User: How does this starting design sit on its target, an anti-sigma factor antagonist from the Bacteroidota/Chlorobiota group?

Target: MINITKESEKNIHIIKVEGDVDAASSIYLDKAISEALSLGQKRVLIDCNQLEYISSAGLGVFMSYIQDFENSDSRFVLFGLSDRVAGVFEILGLDQLLTIVKTKEEALIRVSNEI

Starting design: RRYRRYTIDELIDAVRDIVREVAGYDVRVARAFYEERLNSIILFLDITDADGNVIDGVAVNKPDGGEARAVITSYDDGISEARAREIMDLIASL

Folding the sequences together gives this model.
Amino acid sequence: MINITKESEKNIHIIKVEGDVDAASSIYLDKAISEALSLGQKRVLIDCNQLEYISSAGLGVFMSYIQDFENSDSRFVLFGLSDRVAGVFEILGLDQLLTIVKTKEEALIRVSNEI
Amino acid sequence: RRYRRYTIDELIDAVRDIVREVAGYDVRVARAFYEERLNSIILFLDITDADGNVIDGVAVNKPDGGEARAVITSYDDGISEARAREIMDLIASL
Repeated sequence: MINITKESEKNIHIIKVEGDVDAASSIYLDKAISEALSLGQKRVLIDCNQLEYISSAGLGVFMSYIQDFENSDSRFVLFGLSDRVAGVFEILGLDQLLTIVKTKEEALIRVSNEI
Repeated sequence: RRYRRYTIDELIDAVRDIVREVAGYDVRVARAFYEERLNSIILFLDITDADGNVIDGVAVNKPDGGEARAVITSYDDGISEARAREIMDLIASL
């Protein structure tokens, strides 16, 4: 139900999330983000173009890493959310706490800004 | 416009009561905290059946003195759309 792929473009780490992030599958998203932090990745993008569903557990995963990224002076940007999934983030006000953009091009700009 | 102020525990209890009354399920707290940037209590709750299986989830943003906002998204065998809407509407009135 979930597929996670990891890619690197120069100094930018990209985590692509496909399918459903629910209570059972959220651990895989959690591990991918945790691994990026443990490896010292300073610029992390989450590609959500094929993210179809996200539960409260999945939303909680993203929230749990905000402070960790700030503490490590790392950039954490989501892109490609569908309108339906983006609406969930907006209803909860999470778009005010996470950097969310529409396209990979925008995400690359946001993650490359000087710290 | 007068919305009740809650502690985190009070809000969890209020949401638990709504879920139980409307849909007959329990909740389990995955995460609950106050978010200073939003001036809000944020809840991430698992909705559980009698065996403790997670069948759905509810996320809540309750601004201090403001209208709560909630999301339940059920795809298949979770809470029905009608029940989910009723729960979300009741949470919004807290």

Expert: It is a 94-residue minibinder that lays a four-stranded sheet against the target's helices. Binder F44 sits centrally, on target S56, L59, G60 and M63. Binder A59 and V71 meet a hydrophobic patch around target L92, while binder R37 forms a salt bridge with target E70. All structures and binding changes described here are computed, not measured.

User: What happens if the binder takes R37N, N61D and Y75M?

Expert: Predicted affinity falls sharply, and no reliable pose emerges. The edits remove the charge that paired with target E70, put an acid where an amide hydrogen-bonded to target L92's backbone, and take a ring off target Y53. Any of these could contribute. The starting design stays.

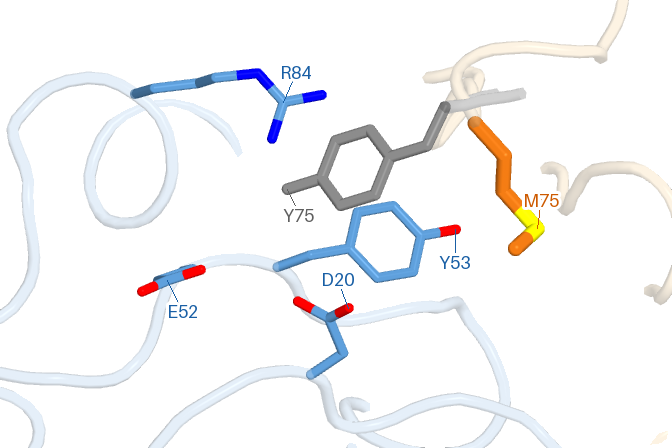
Y75M near target D20, E52, Y53 and R84, with the old side chain gray, the new one orange and target residues blue. Throughout, dashed lines are the polar contacts of just the one model drawn; the text goes by what most predictions agree on, which may be fewer bonds.

User: What about F33M, T73M and S74F?

Expert: This mutant scores above the start and becomes the best design so far. Binder M33 keeps the contact with target M63. On the fourth strand, binder T73 hydrogen-bonded to target Y53, whereas M73 reaches target S56, L59 and V88. Both it and binder F74 make backbone hydrogen bonds with target R84. The longer, nonpolar side chain plausibly covers more hydrophobic surface, but the edits share the credit.

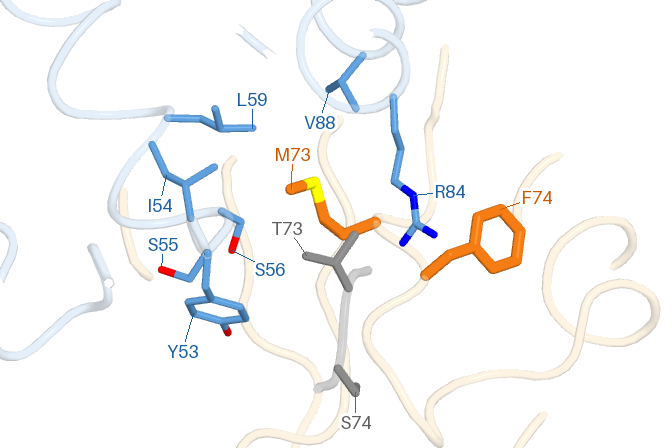
T73M and S74F among target Y53, S56, L59, R84 and V88.

User: And A59K on that design?

Expert: It is expected to hurt badly, leaving no dependable pose, so it is dropped. The alanine, on the third strand, only grazed target L92. A long, charged lysine probably cannot fit that tight, nonpolar space.

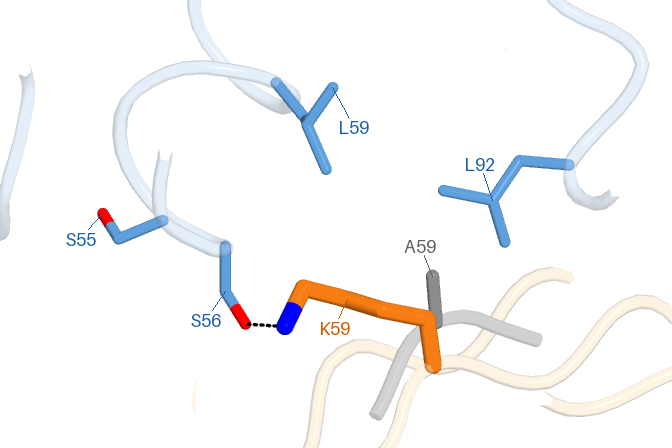
A59K beside target S55, S56, L59 and L92.

User: How do I42L and D46N fare?

Expert: Predicted affinity rises, making this the best design so far. On the second strand, binder L42 rests on target L94 as isoleucine did, and binder F44 now reaches it too. Binder N46 gives up aspartate's hydrogen bond to target S56 and just brushes target A23 and A57. Snugger packing or the removal of a partly buried charge might explain the gain.

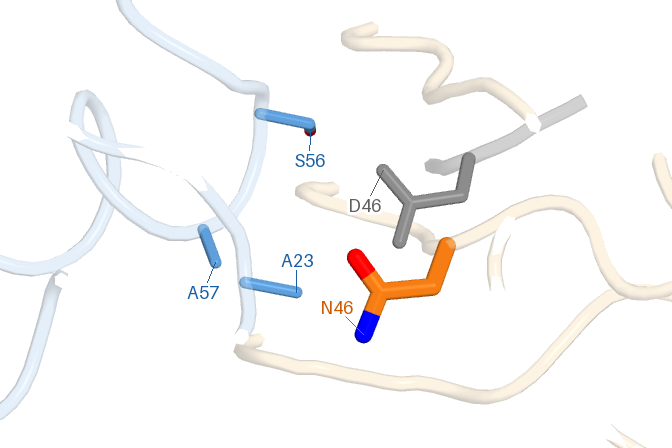
D46N near target A23, S56 and A57.

User: What do L38Q and F44M do?

Expert: The mutant is expected to be a much weaker binder and is set aside. In its loop, binder Q38 trades leucine's contact with target Q96 for a hydrogen bond to target G93's backbone. Binder M44 keeps most of the ring's contacts but misses target L94. These modest shifts don't readily explain so large a drop.

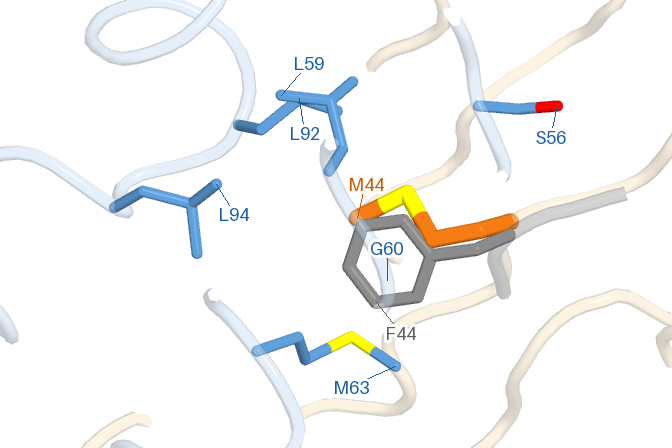
F44M against target S56, L59, G60, M63 and L94.

User: Suppose F44I is paired with A59F?

Expert: That scores far below the best design so far. Binder I44 loses target L59, G60 and L94, while binder F59 spreads from target L92 onto S56, L59 and V88. Binder R31 also loses its salt bridge to target D30. Moving the ring between strands may disturb how the sheet sits.

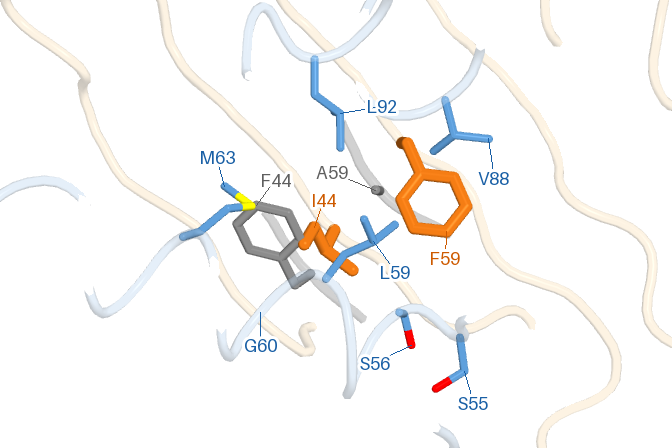
F44I and A59F facing target S56, L59, M63, V88 and L92.

User: And R31D, L45Q and A59V?

Expert: Predicted affinity is much lower, with no trustworthy pose. Binder R31, on the first strand, paired with target D30, which an aspartate would probably repel. Binder L45 bonded to target S56 through its backbone, and valine adds bulk beside target L92. The individual effects can't be separated.

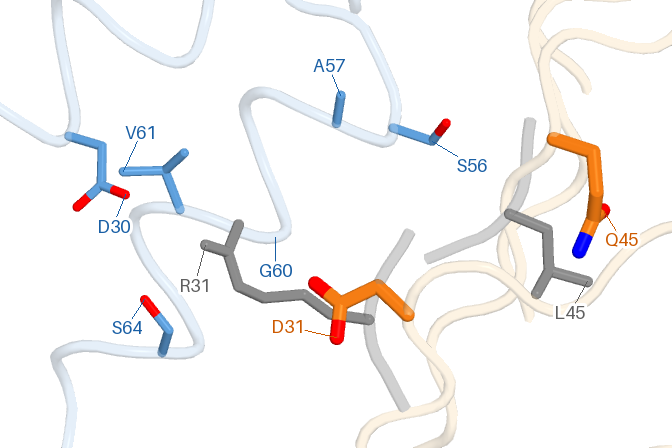
R31D and L45Q near target D30, S56, G60 and V61.

User: What about F44L with M73L?

Expert: Predicted affinity is about the same, so neither is kept. Binder L44 holds target S56, L59 and M63, exchanging G60 and L94 for L92. Binder L73 leaves target Y53 but reaches V88 and R84. Leucine seems adequate at both sites, at least together. Binder R31's salt bridge goes here too, so that loss alone need not be costly.

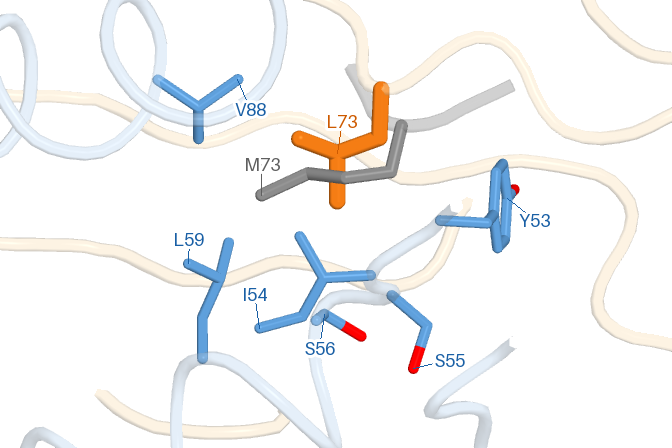
M73L beside target Y53, S55, S56, L59 and V88.

User: Does R2H change anything?

Expert: It scores level with the best design so far, which stays. Neither side chain at this loop position makes steady contact with the target.

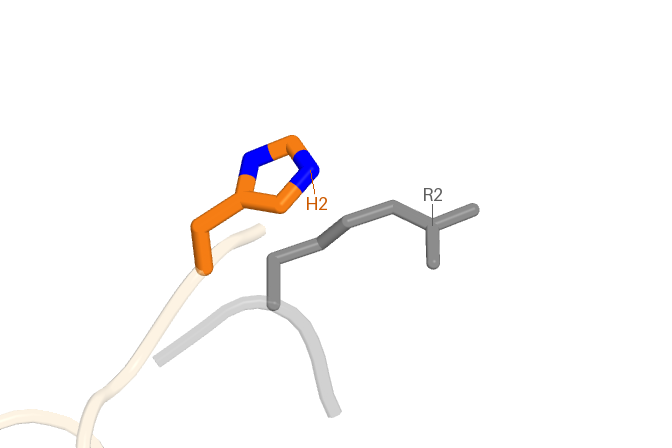
R2H, with no target residue close enough to draw.

User: How about L38Y and F44T?

Expert: The pair is expected to hurt and is dropped. Binder Y38 keeps target L97 and swaps Q96 for G93. Binder T44 hydrogen-bonds to target S56's backbone but loses G60 and L94. A small polar residue may fill this hydrophobic site poorly, though the tyrosine could also be responsible.

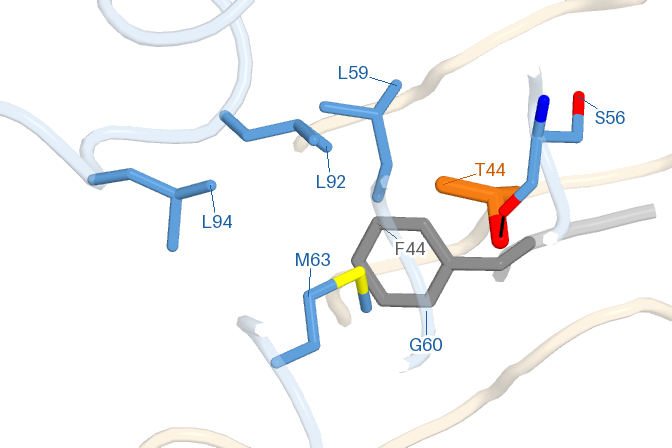
F44T facing target S56, L59, G60, M63 and L94.

User: What comes of L38E, F74L and Y75M?

Expert: Predicted affinity hardly moves, and the edits are left out. Binder E38 lets go of target L97, and binder L74 skims target Y53 and R84 as phenylalanine did. Binder M75 loses tyrosine's hydrogen bonds to target D20 and D22. These edge contacts look dispensable, suggesting that R37N or N61D drove the earlier drop involving Y75M, although the background differed.

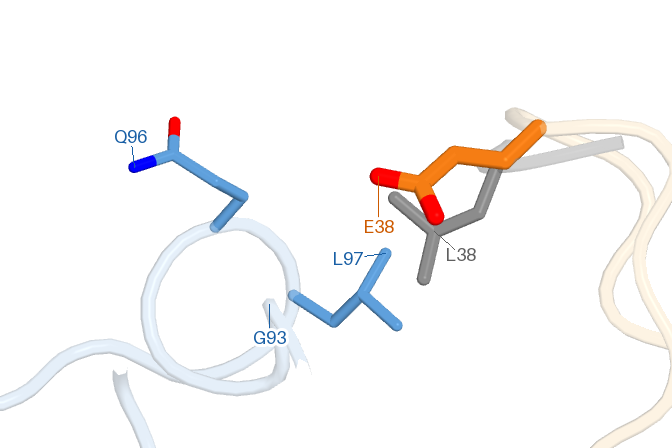
L38E near target G93, Q96 and L97.

User: And F44W, V71D and F74Y?

Expert: This mutant is expected to be a far weaker binder, so it is discarded. The pose shifts, with binder W44 leaving target G60, M63 and L94 for S55 and V88. Binder D71 abandons valine's contacts with target V88, I91 and L92 for a salt bridge with R84, while binder Y74 leans on target Y53. An oversized ring and a charge facing a hydrophobic patch are both plausible causes.

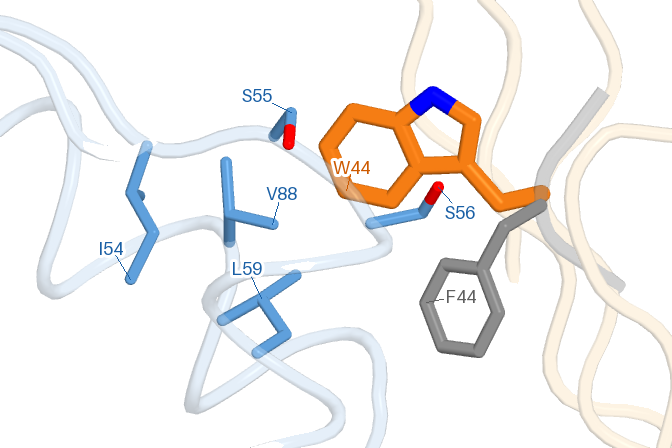
F44W near target S55, S56, L59 and V88, with the old binder laid onto the new pose.

User: What does E35S do?

Expert: It is expected to help, and the mutant becomes the best design so far. On the first strand, glutamate lay against target L97, which serine scarcely reaches. Binder M73 also regains contact with target V88. Removing a charge beside a leucine may be favorable, but the contacts don't settle the cause.

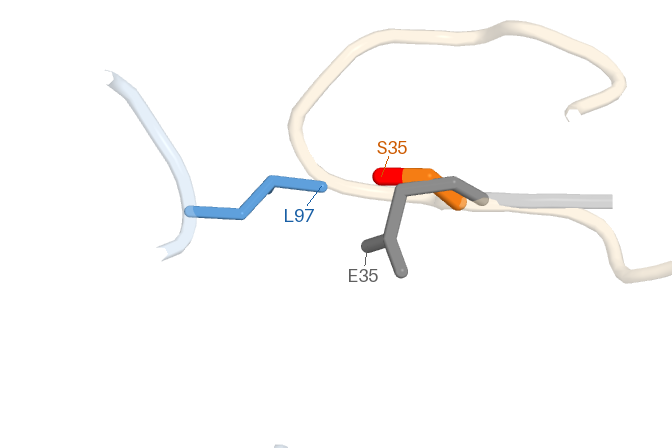
E35S beside target L97.

User: What about I41V and I79V?

Expert: Predicted affinity holds steady, so neither is adopted. These strand and loop positions have no lasting target contact before or after. Elsewhere, binder N61 stops packing against target L92 and binder M73 loses a backbone bond to target Y53, without evident cost.

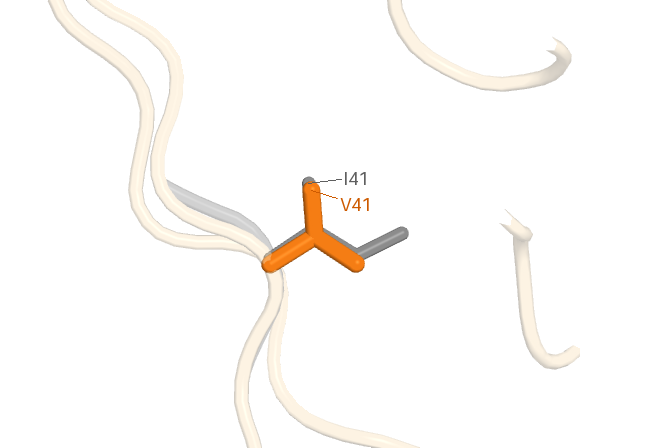
I41V, with no target residue within drawing range.

User: And R83E?

Expert: It scores about the same and is not kept. The charge reverses on the binder's second helix, clear of the interface.

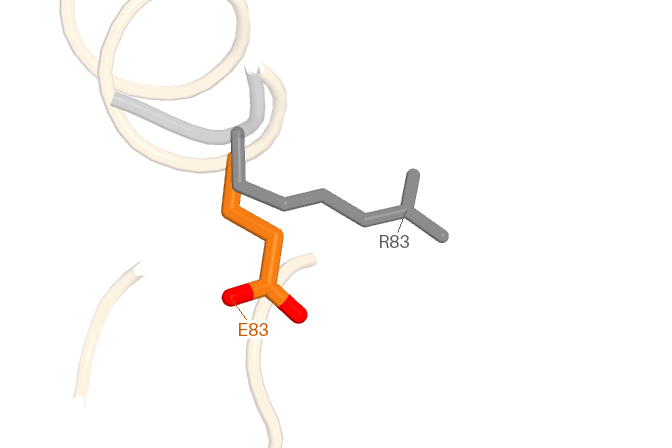
R83E, with no target residue nearby to show.

User: How do E21D and I41V compare?

Expert: They leave predicted affinity essentially unchanged, so the design stands. Both shorten side chains that don't engage the target, with binder position 21 lying in the first helix.

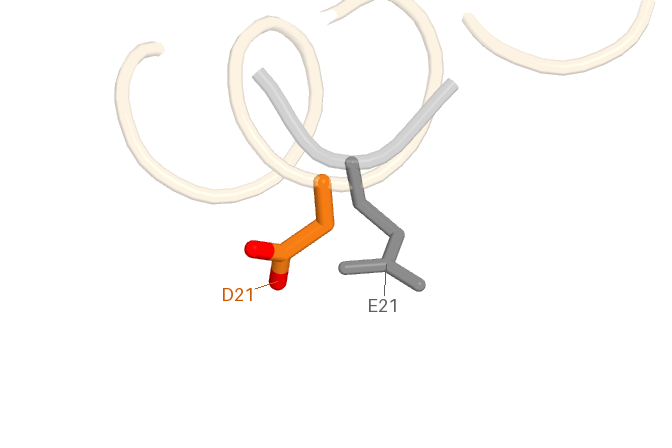
E21D, too far from the target for its residues to be drawn.

User: What about R28E with I79V?

Expert: The mutant scores on a par with the best design so far, which stays. Binder position 28 shares the first strand with interface residues, but neither it nor position 79 holds on to the target.

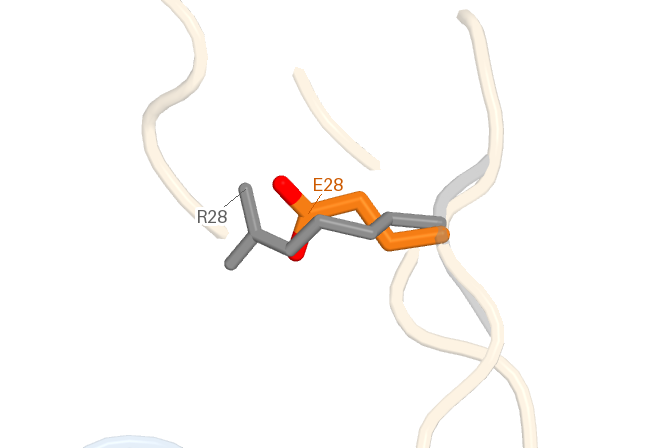
R28E, with no target residue close enough to show.

User: And R2H, I79V and R83E together?

Expert: They are expected to make no real difference and are left out. All remain off the interface when combined.

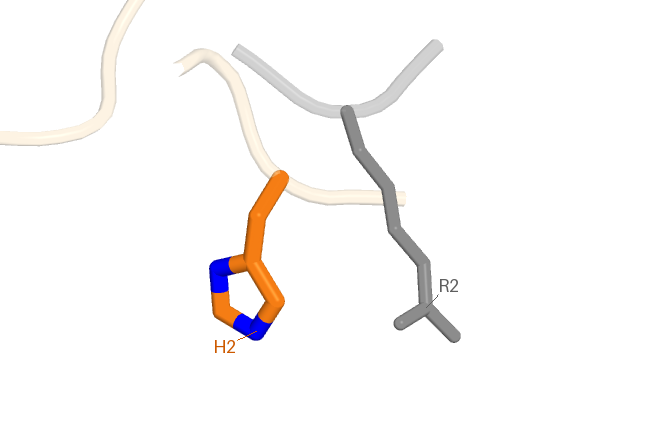
R2H, without any target residue in drawing range.

User: What does I41V do alone?

Expert: Predicted affinity stays level, so isoleucine remains. The valine makes no steady target contact, and binder N61's packing on target L92 again lapses with no apparent penalty.

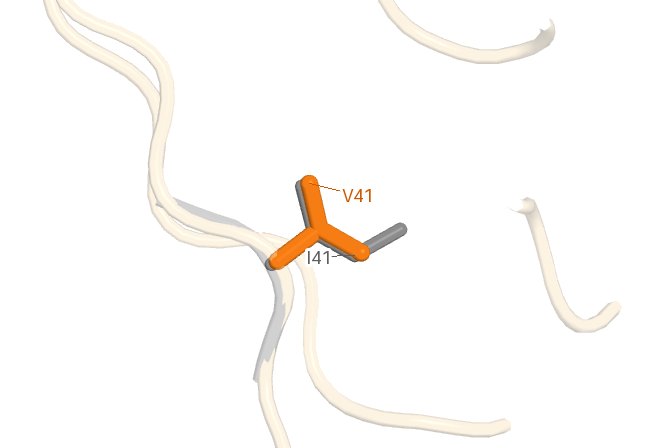
I41V, with no target residue near enough to include.

User: Which design is best overall, and what does this target want?

Expert: The best carries F33M, E35S, I42L, D46N, T73M and S74F. Its predicted affinity is far higher than the start's, and its interface is modelled with confidence.

Final design: RRYRRYTIDELIDAVRDIVREVAGYDVRVARAMYSERLNSILLFLNITDADGNVIDGVAVNKPDGGEARAVIMFYDDGISEARAREIMDLIASL

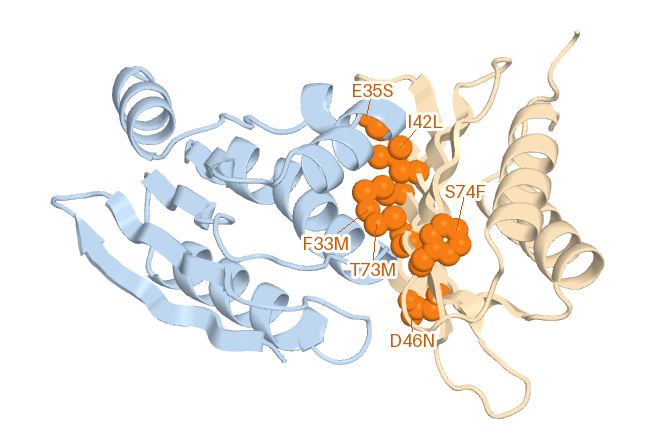
The final complex, with the target pale blue, the binder pale orange and side chains that differ from the start as orange spheres.

The predictions favor a sheet with a hydrophobic center: phenylalanine at binder 44 over target L59 and M63, methionine at 73 reaching target L59 and V88, and valine at 71 against target V88, I91 and L92. Leucines at 44 and 73 are tolerated together. Binder M33 and L42 extend the nonpolar surface to target M63 and L94, and serine is preferred to glutamate at binder 35.

Around this center, the best design has binder R31 and R37 opposite target D30 and E70, binder N61 bonding to target L92's backbone, and a neutral asparagine at binder 46. Evidence for these comes only from combined edits. Binder 38, 74 and 75 accept some variation, and the tested positions off the interface matter little.

The predictions argue against enlarging binder A59, most clearly to lysine. They also suggest avoiding acids at binder 31, 61 and 71, and isoleucine, methionine, threonine or tryptophan at 44, though each of these appeared only alongside other edits.